# Substitutions in a minibinder against a Eubacteriales head-tail adaptor protein

Target, the head-tail adaptor protein: MAKCRLTERIIIEEYISNNQNENGFDIEKWPEYYSCWCNYKTVNGKEYEAAKATQAQNIVTFTVRYCNKIKALLEKDATKKFRIKYKDKIFNIEYVNDFQNRHEWIDIKATEV

Starting minibinder, 85 residues: SEEEEEEEAIDEFVDEALAFINGLGSNKELMKHYRKLSNKMLKKGYRLIKKLYGDEVKAIVADSGSSDDLVLGRKLVKKLLKKNQ

Predicted complex (target, then binder):
């Protein structure tokens, strides 16, 4: 297993649906759930060319250390409950993987909104 | 719960220590998290850091002469803080 260099800082935000405002519209909030160091990877040149040819989404990978806070991201509805804020950009979580269930490094595959 | 608070403090310390080994973070933040740890918590944190960054940790504390995780954990923090001066 390759070592993970933690080079970037992210905020994991949690979705909260508040009561409707006086006009009947939902008020949605994304307060900070957890902040941590991570590794950030974009598609390399070869993967980029394959994605471009198929018009697949640009998927980036955030790799973080497993801990109790990150454990929640492994639950089945996590992609709807959480999103990532990185350098003032918002990323939707596509799926989350615990490599070989080792509880060491967690890969979060995401797309920029 | 008290157990959950201890786990969070350990995790925050470990997260910052791993970043320090990568050359990031600040002495102020590392000390902030380190100060919250009991001896038991520091031993746990050190073991987690060693599990993930074993070779780097070994190199950092090579001159310790001890096999005691608490002693090594204290040495690791001391070495990290010196590196970032």
């Amino acid at each position: 297993m390759a070592k993970c260099r933690l080079t970037e800082r992210i905020i994991i935000e949690e979705y909260i649906s508040n009561n409707q405002n006086e006009n009947g519209f939902d008020i949605e909030k994304w307060p900070e759930y957890y902040s941590c160091w991570c590794n950030y990877k974009t598609v390399n040149g070869k993967e980029y060319e394959a994605a471009k040819a198929t018009q697949a989404q640009n998927i980036v990978t955030f790799t973080v250390r497993y801990c109790n806070k990150i454990k929640a991201l492994l639950e089945k509805d996590a992609t709807k409950k959480f999103r990532i804020k990185y350098k003032d950009k918002i990323f939707n979580i596509e799926y989350v993987n615990d490599f070989q269930n080792r509880h060491e490094w967690i890969d979060i595959k995401a797309t920029e909104v | 719960s008290e157990e959950e608070e201890e786990e969070e403090a350990i995790d925050e310390f470990v997260d910052e220590a791993l970043a320090f080994i990568n050359g990031l973070g600040s002495n102020k933040e590392l000390m902030k998290h380190y100060r919250k740890l009991s001896n038991k918590m520091l031993k746990k944190g050190y073991r987690l850091i060693k599990k993930l960054y074993g070779d780097e940790v070994k190199a950092i504390v090579a001159d310790s002469g001890s096999s005691d995780d608490l002693v090594l954990g204290r040495k690791l923090v001391k070495k990290l803080l010196k590196k970032n001066q």

The site combines target strands bearing Arg9, Trp37, Arg65 and Trp105 with loops that include Lys3 to Leu6 and Arg102 to Glu104. It offers charged groups, nonpolar surface and exposed backbone. The binder lays helix 1 across it, while helix 3 and the following loop sit near target Glu104 and Trp105. All structures and binding effects described here are computed, not measured.

## Trial 1: L18M and K51R

With L18M and K51R, the design ranks far higher than the start and becomes the current lead. In binder helix 1, Leu18 packs against target Leu6 and Arg65, whereas Met18 lies against Arg65 and Trp105. In helix 3, Arg51 keeps the lysine's contact with target Glu104, adding a salt bridge to it and a hydrogen bond to the Arg102 backbone. Binder Asp11 also gains a hydrogen bond to the backbone of target Asn68, as binder Glu7 loses its bond to that residue. Flexible methionine suits an aromatic neighbor, and arginine can engage several acceptors, but their contributions cannot be separated.

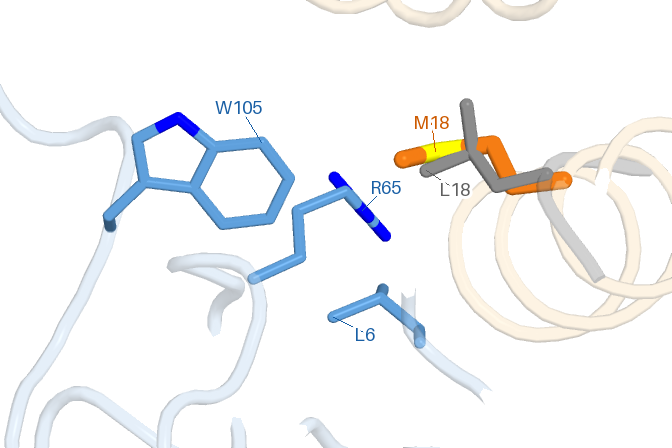
L18M beside target Leu6, Arg65 and Trp105, with the old side chain gray, the new one orange and target residues blue. Throughout, dashed lines are the polar contacts of just the one model drawn; only those that persist from model to model count as bonds in the text.

## Trial 2: D15M

D15M is predicted to be strongly deleterious. Asp15, in binder helix 1, forms a salt bridge with target Arg9, rests against Cys36 and Trp37, and hydrogen-bonds to the Trp37 backbone. The variant cannot be placed reliably on the target, plausibly because methionine replaces neither the charge nor the hydrogen-bonding oxygens.

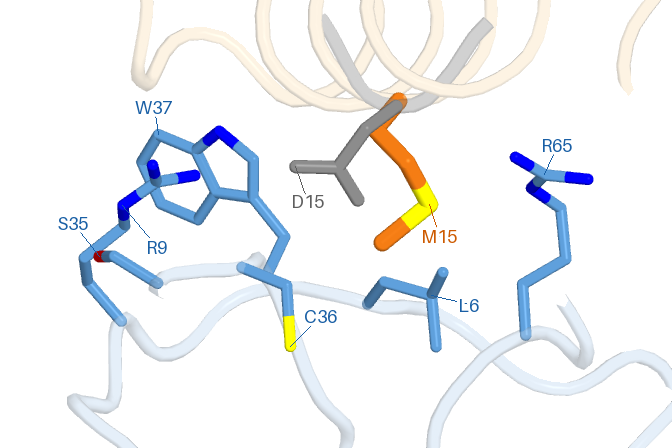
D15M laid onto the lead's pose, near target Arg9, Cys36 and Trp37.

## Trial 3: D11F

The D11F variant ranks far lower than the current lead. Asp11, in binder helix 1, pairs with target Arg65, touches Cys67 and hydrogen-bonds to the Asn68 backbone. No dependable binding mode emerges with phenylalanine, whose bulky, uncharged ring seems a poor match for these polar partners.

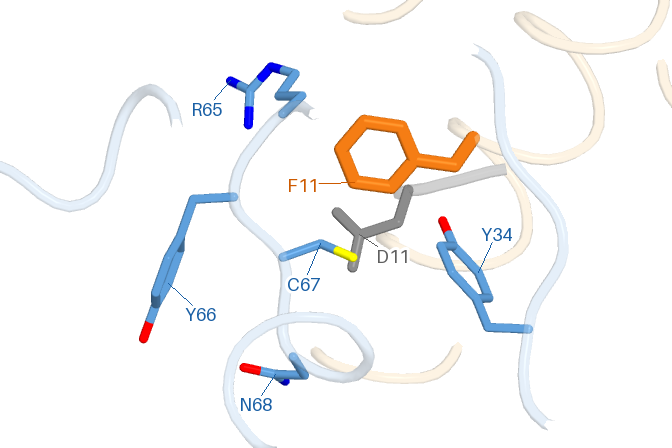
D11F with target Tyr34, Arg65, Cys67 and Asn68.

## Trial 4: L52Q

L52Q is predicted to destabilize the complex greatly. Leu52, in binder helix 3, nestles against target Arg65, Glu104 and Trp105, which glutamine only grazes. Neighboring binder Arg51 loses its packing against target Glu104 and its bond to Arg102, and binder Asn22 stops packing against target Arg5. New contacts from binder Glu7 and Glu8 to target Asn68 and Lys69 do not compensate. This patch appears to need a nonpolar partner.

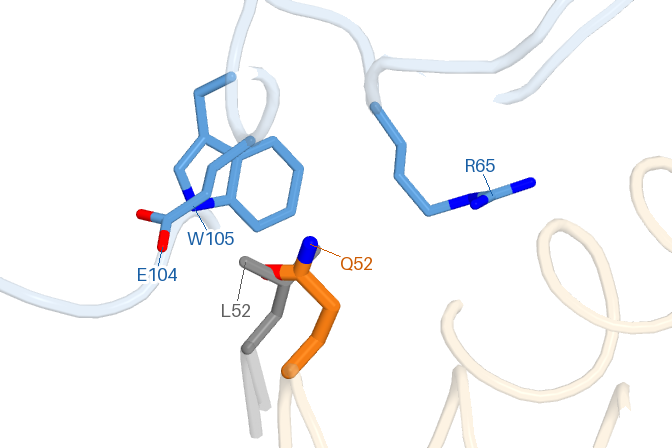
L52Q facing target Arg65, Glu104 and Trp105.

## Trial 5: D11N and N22D

Together, D11N and N22D rank far lower, with no reliable placement of the binder. Asn11 lacks the charge that pairs with target Arg65. Farther along binder helix 1, Asn22 contacts target Arg5 and hydrogen-bonds to the Leu6 backbone, and aspartate removes its side-chain donor. Either change could be responsible.

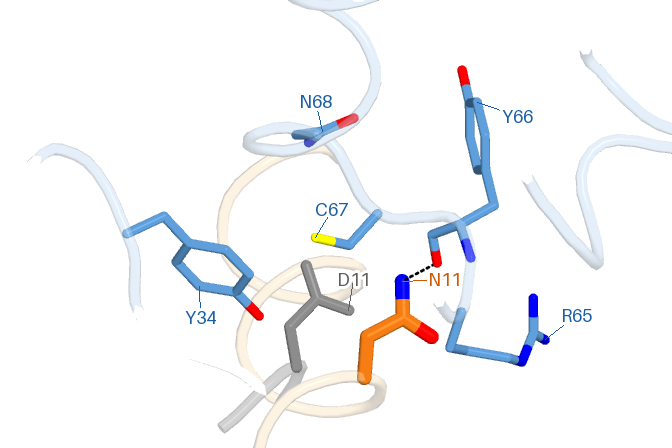
D11N near target Arg65, Cys67 and Asn68.

## Trial 6: N22M

A strongly deleterious effect is predicted for N22M. Binder Met22 still leans on target Arg5, but the backbone hydrogen bond to Arg5 and the bond to the Leu6 backbone disappear. Although binder Glu7 regains its bond to target Asn68, the result suggests that packing alone is insufficient at position 22.

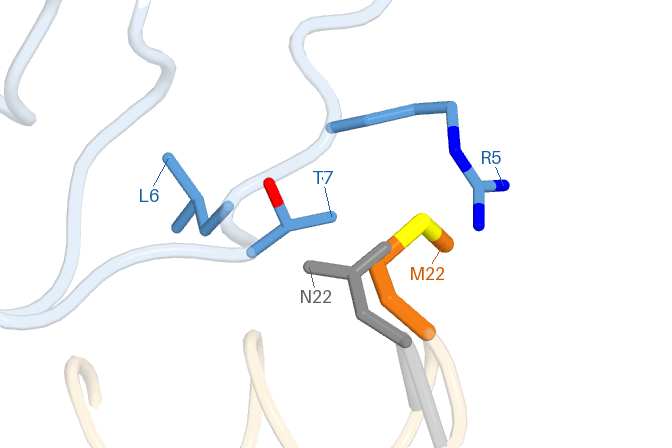
N22M alongside target Arg5, Leu6 and Thr7.

## Trial 7: K78E

K78E ranks lower than the current lead. Neither lysine nor glutamate at this position in binder helix 5 touches the target consistently, so the contacts do not explain the cost of reversing the charge.

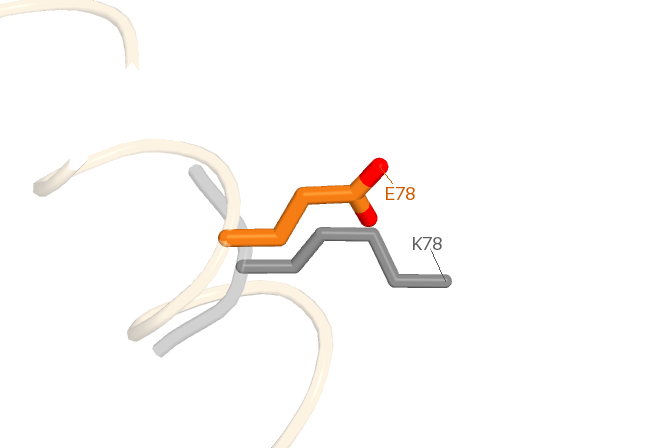
K78E, with no target residue close enough to be drawn.

## Trial 8: D11S and Y53G

Combining D11S with Y53G is predicted to destabilize the complex severely, and the binding mode becomes uncertain. Serine cannot reproduce the salt bridge from binder Asp11 to target Arg65. Binder loop residue Tyr53 hydrogen-bonds to the backbone of target Cys4 and lies against Trp105; glycine removes its ring and may loosen the loop. The two losses cannot be weighed separately.

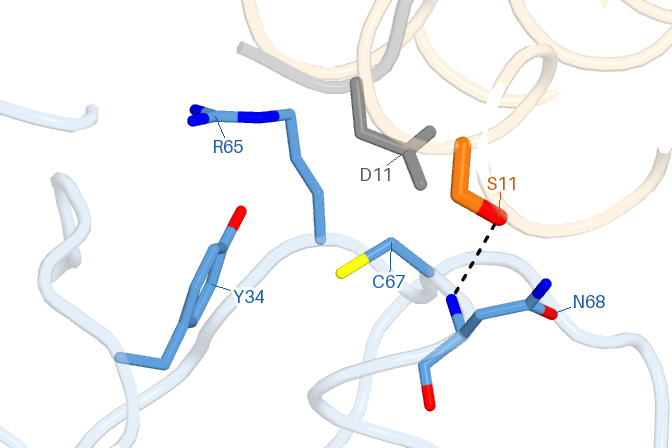
D11S with target Tyr34, Arg65, Cys67 and Asn68.

## Trial 9: D11H

With D11H, the design ranks far lower and has no well-defined position on the target. Histidine can form hydrogen bonds, but it is larger than aspartate and mostly neutral, so it is probably a poor partner for target Arg65.

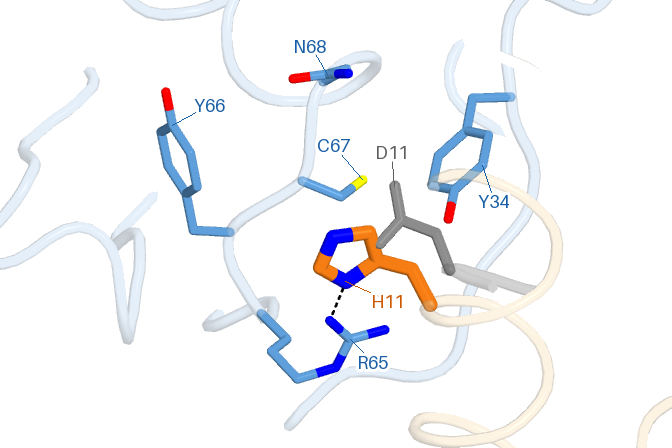
D11H beside target Arg65, Tyr66, Cys67 and Asn68.

## Trial 10: N22S

N22S is predicted to be beneficial and joins L18M and K51R in the current lead. Binder Ser22 preserves the backbone hydrogen bond to target Arg5 and the bond to the Leu6 backbone, while its packing shifts from Arg5 to Leu6. Binder Met18 now reaches target Leu6 too. A small hydroxyl side chain may let the helix settle against this loop while keeping the polar contacts that Met22 loses.

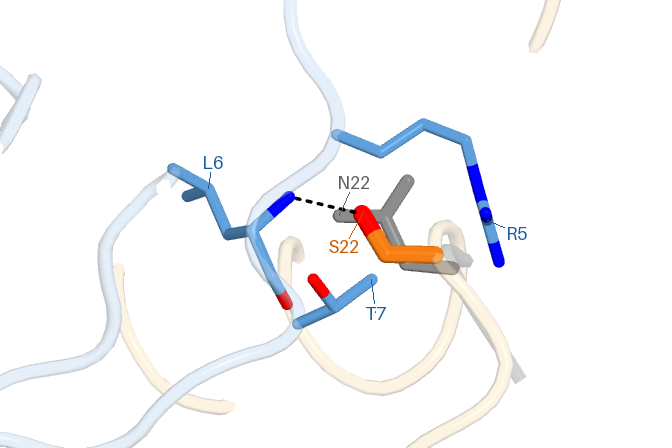
N22S next to target Arg5, Leu6 and Thr7.

## Trial 11: D11Q

D11Q ranks far lower than the updated lead. Binder Asp11 pairs with target Arg65 and touches Cys67, whereas the variant yields no trustworthy arrangement. Glutamine is longer and uncharged, which suggests that polarity alone does not satisfy this position.

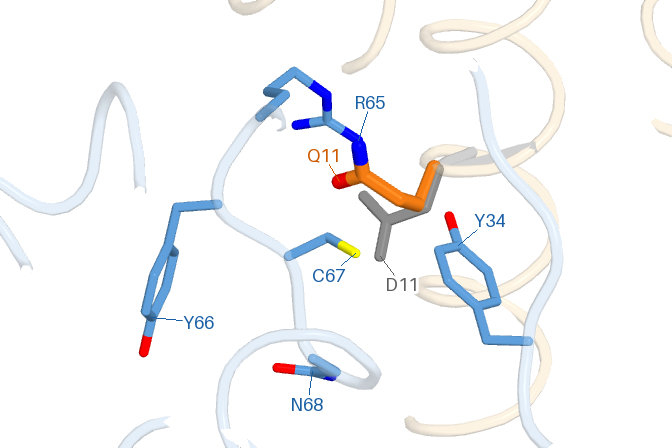
D11Q laid onto the lead's pose, near target Arg65, Cys67 and Asn68.

## Trial 12: D15N

D15N is predicted to be highly deleterious, leaving the binder's placement unresolved. Asparagine nearly matches aspartate in shape but cannot form the salt bridge to target Arg9. Taken with D15M, this points to a need for the carboxylate itself.

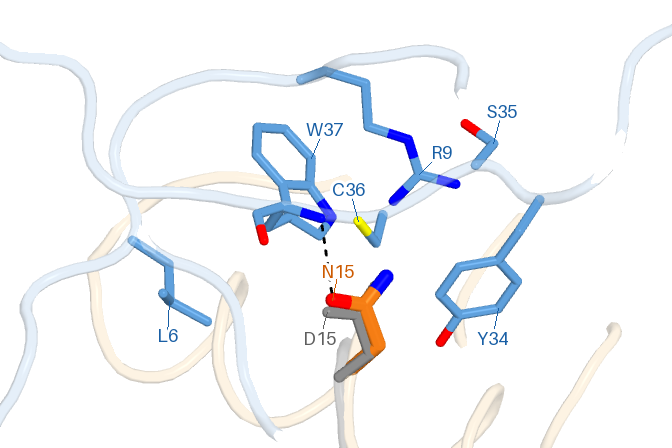
D15N with target Arg9, Cys36 and Trp37.

## Trial 13: M18A and S22N

The pair M18A and S22N ranks far lower and gives no dependable complex. Alanine is too short to span target Leu6, Arg65 and Trp105 as binder Met18 does, and S22N undoes the favorable change beside target Leu6. Since earlier leads accommodate Asn22, lost packing at position 18 is the likelier main cause, though M18A is not tested alone.

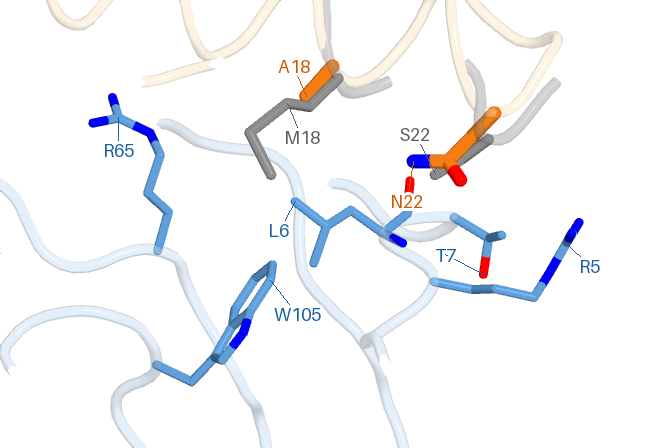
M18A and S22N among target Arg5, Leu6, Arg65 and Trp105.

## Trial 14: D11G

D11G is predicted to destabilize the complex greatly, and the variant's contacts cannot be assigned. Glycine leaves no side chain to meet target Arg65 or Cys67, and its flexibility may also weaken binder helix 1.

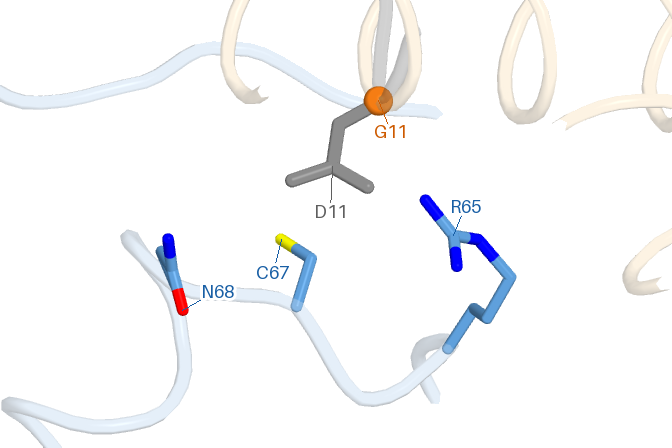
D11G laid onto the lead's pose, beside target Arg65, Cys67 and Asn68.

## Trial 15: L24K

L24K ranks higher and is carried into the current lead. In the binder loop after helix 1, lysine lies against target Thr7 and Trp37 just as leucine does, so the contacts do not explain the gain. Possibly its methylene chain preserves the packing while its charged tip is better suited to solvent.

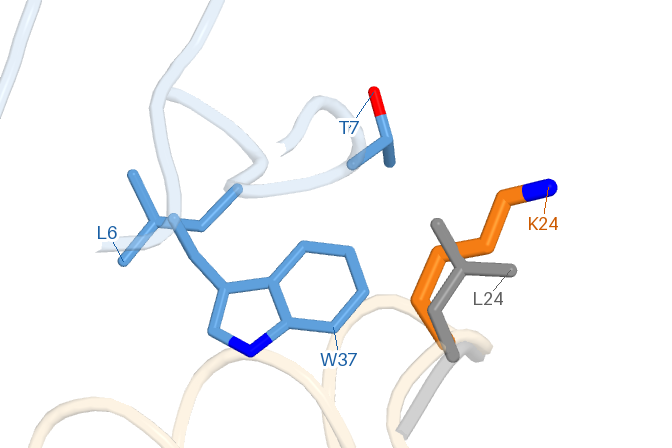
L24K near target Leu6, Thr7 and Trp37.

## Trial 16: E16W and G25Q

E16W with G25Q is predicted to be roughly neutral, and neither is kept. In binder helix 1, Trp16 trades the glutamate's hydrogen bond to target Trp37 for packing against Arg9 and Trp37. Binder loop residue Gly25 only brushes target Trp37, and Gln25 makes no lasting contact. Binder Asp11 also loses its bond to the target Asn68 backbone, so gains and losses may cancel.

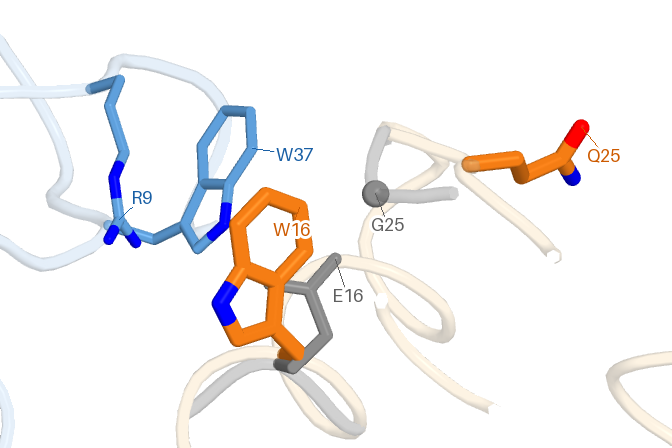
E16W and G25Q with target Arg9 and Trp37.

## Trial 17: V14W and L52N

The design carrying V14W and L52N ranks far lower, with no clear binding mode. In the lead, binder Val14 in helix 1 and Leu52 both press against target Arg65. Tryptophan may crowd that space, while asparagine may forfeit nonpolar packing much as Gln52 does. Neither effect is isolated.

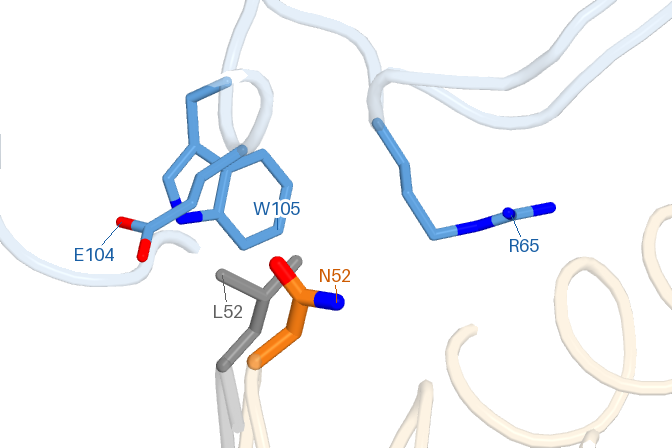
L52N facing target Arg65, Glu104 and Trp105.

## Trial 18: D11R and E16V

D11R and E16V together are predicted to be strongly deleterious, and the binder cannot be positioned with confidence. Binder Arg11 would bring a positive charge to target Arg65, likely turning attraction into repulsion. Binder Val16 cannot supply the glutamate's hydrogen bond to target Trp37, which may add to the cost.

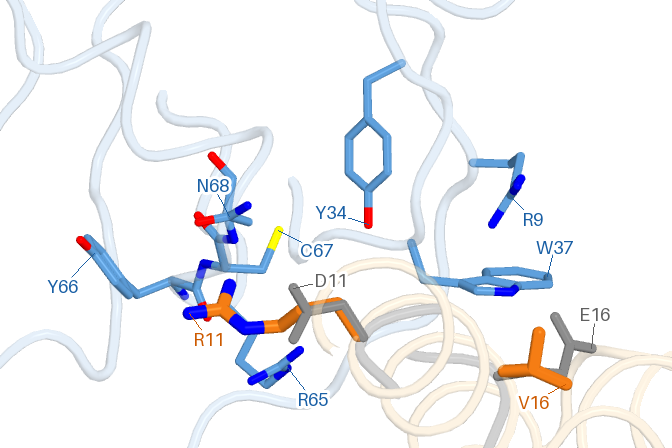
D11R and E16V laid onto the lead's pose, near target Arg9, Trp37, Arg65 and Asn68.

## Trial 19: D11G and E16D

D11G with E16D ranks lower, so the current lead stands. Binder Gly11 scarcely reaches target Arg65, while binder Asp16 keeps the hydrogen bond to target Trp37. Binder Asp15 leaves target Arg9 and Cys36 to form a salt bridge with Arg65, which loses its contact with binder Val14. This switch may partly replace Asp11 and explain a milder penalty than in trial 14. However, the lead now also carries Lys24, so the difference cannot be credited to E16D alone.

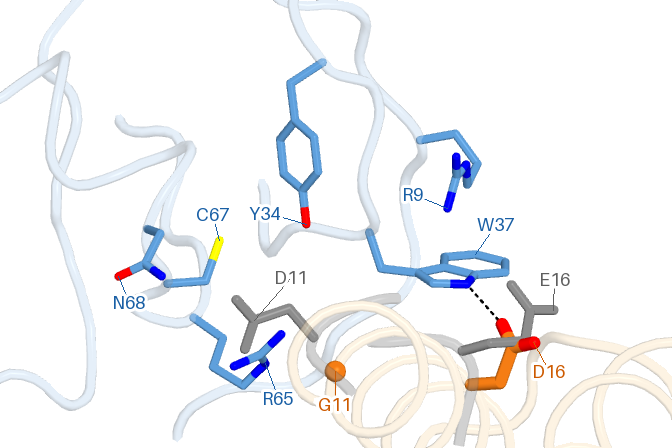
D11G and E16D with target Arg9, Trp37, Arg65 and Cys67.

## The final design: L18M, N22S, L24K and K51R

The best design overall comes from trial 15. It ranks far higher than the start, and its interface is predicted with confidence.

Final sequence: SEEEEEEEAIDEFVDEAMAFISGKGSNKELMKHYRKLSNKMLKKGYRLIKRLYGDEVKAIVADSGSSDDLVLGRKLVKKLLKKNQ

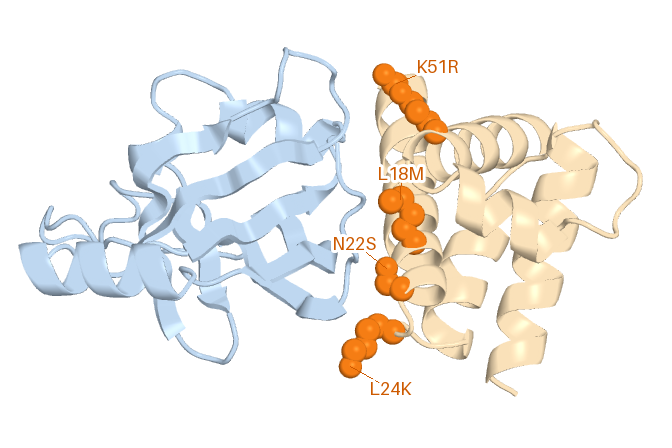
The whole final complex, with the target pale blue, the binder pale orange and side chains that differ from the start as orange spheres.

## What this target wants from a binder

The predictions favor aspartates at binder positions 11 and 15, each pairing with a target arginine (Arg65 and Arg9, respectively) and bonding to nearby backbone. Every variant that replaces either ranks lower, even with a similar amide.

They also favor nonpolar packing around target Arg65 and Trp105, supplied by binder Val14, Met18, Leu52 and Tyr53, with binder Arg51 engaging target Glu104 and the Arg102 backbone. The evidence is most direct for Leu52. Met18 and Arg51 are favored as a pair, and Val14 and Tyr53 are changed only alongside other residues.

At binder position 22, small, hydrogen-bonding serine is preferred against target Arg5 and Leu6. Near target Trp37 there appears to be more latitude: lysine is favored over leucine at binder position 24, and tryptophan at 16 is tolerated in combination with Gln25. The predictions argue against losing either key aspartate, making position 52 polar, placing methionine at 22, changing Lys78 to glutamate and, less certainly, trimming the side chains at 18 or 53.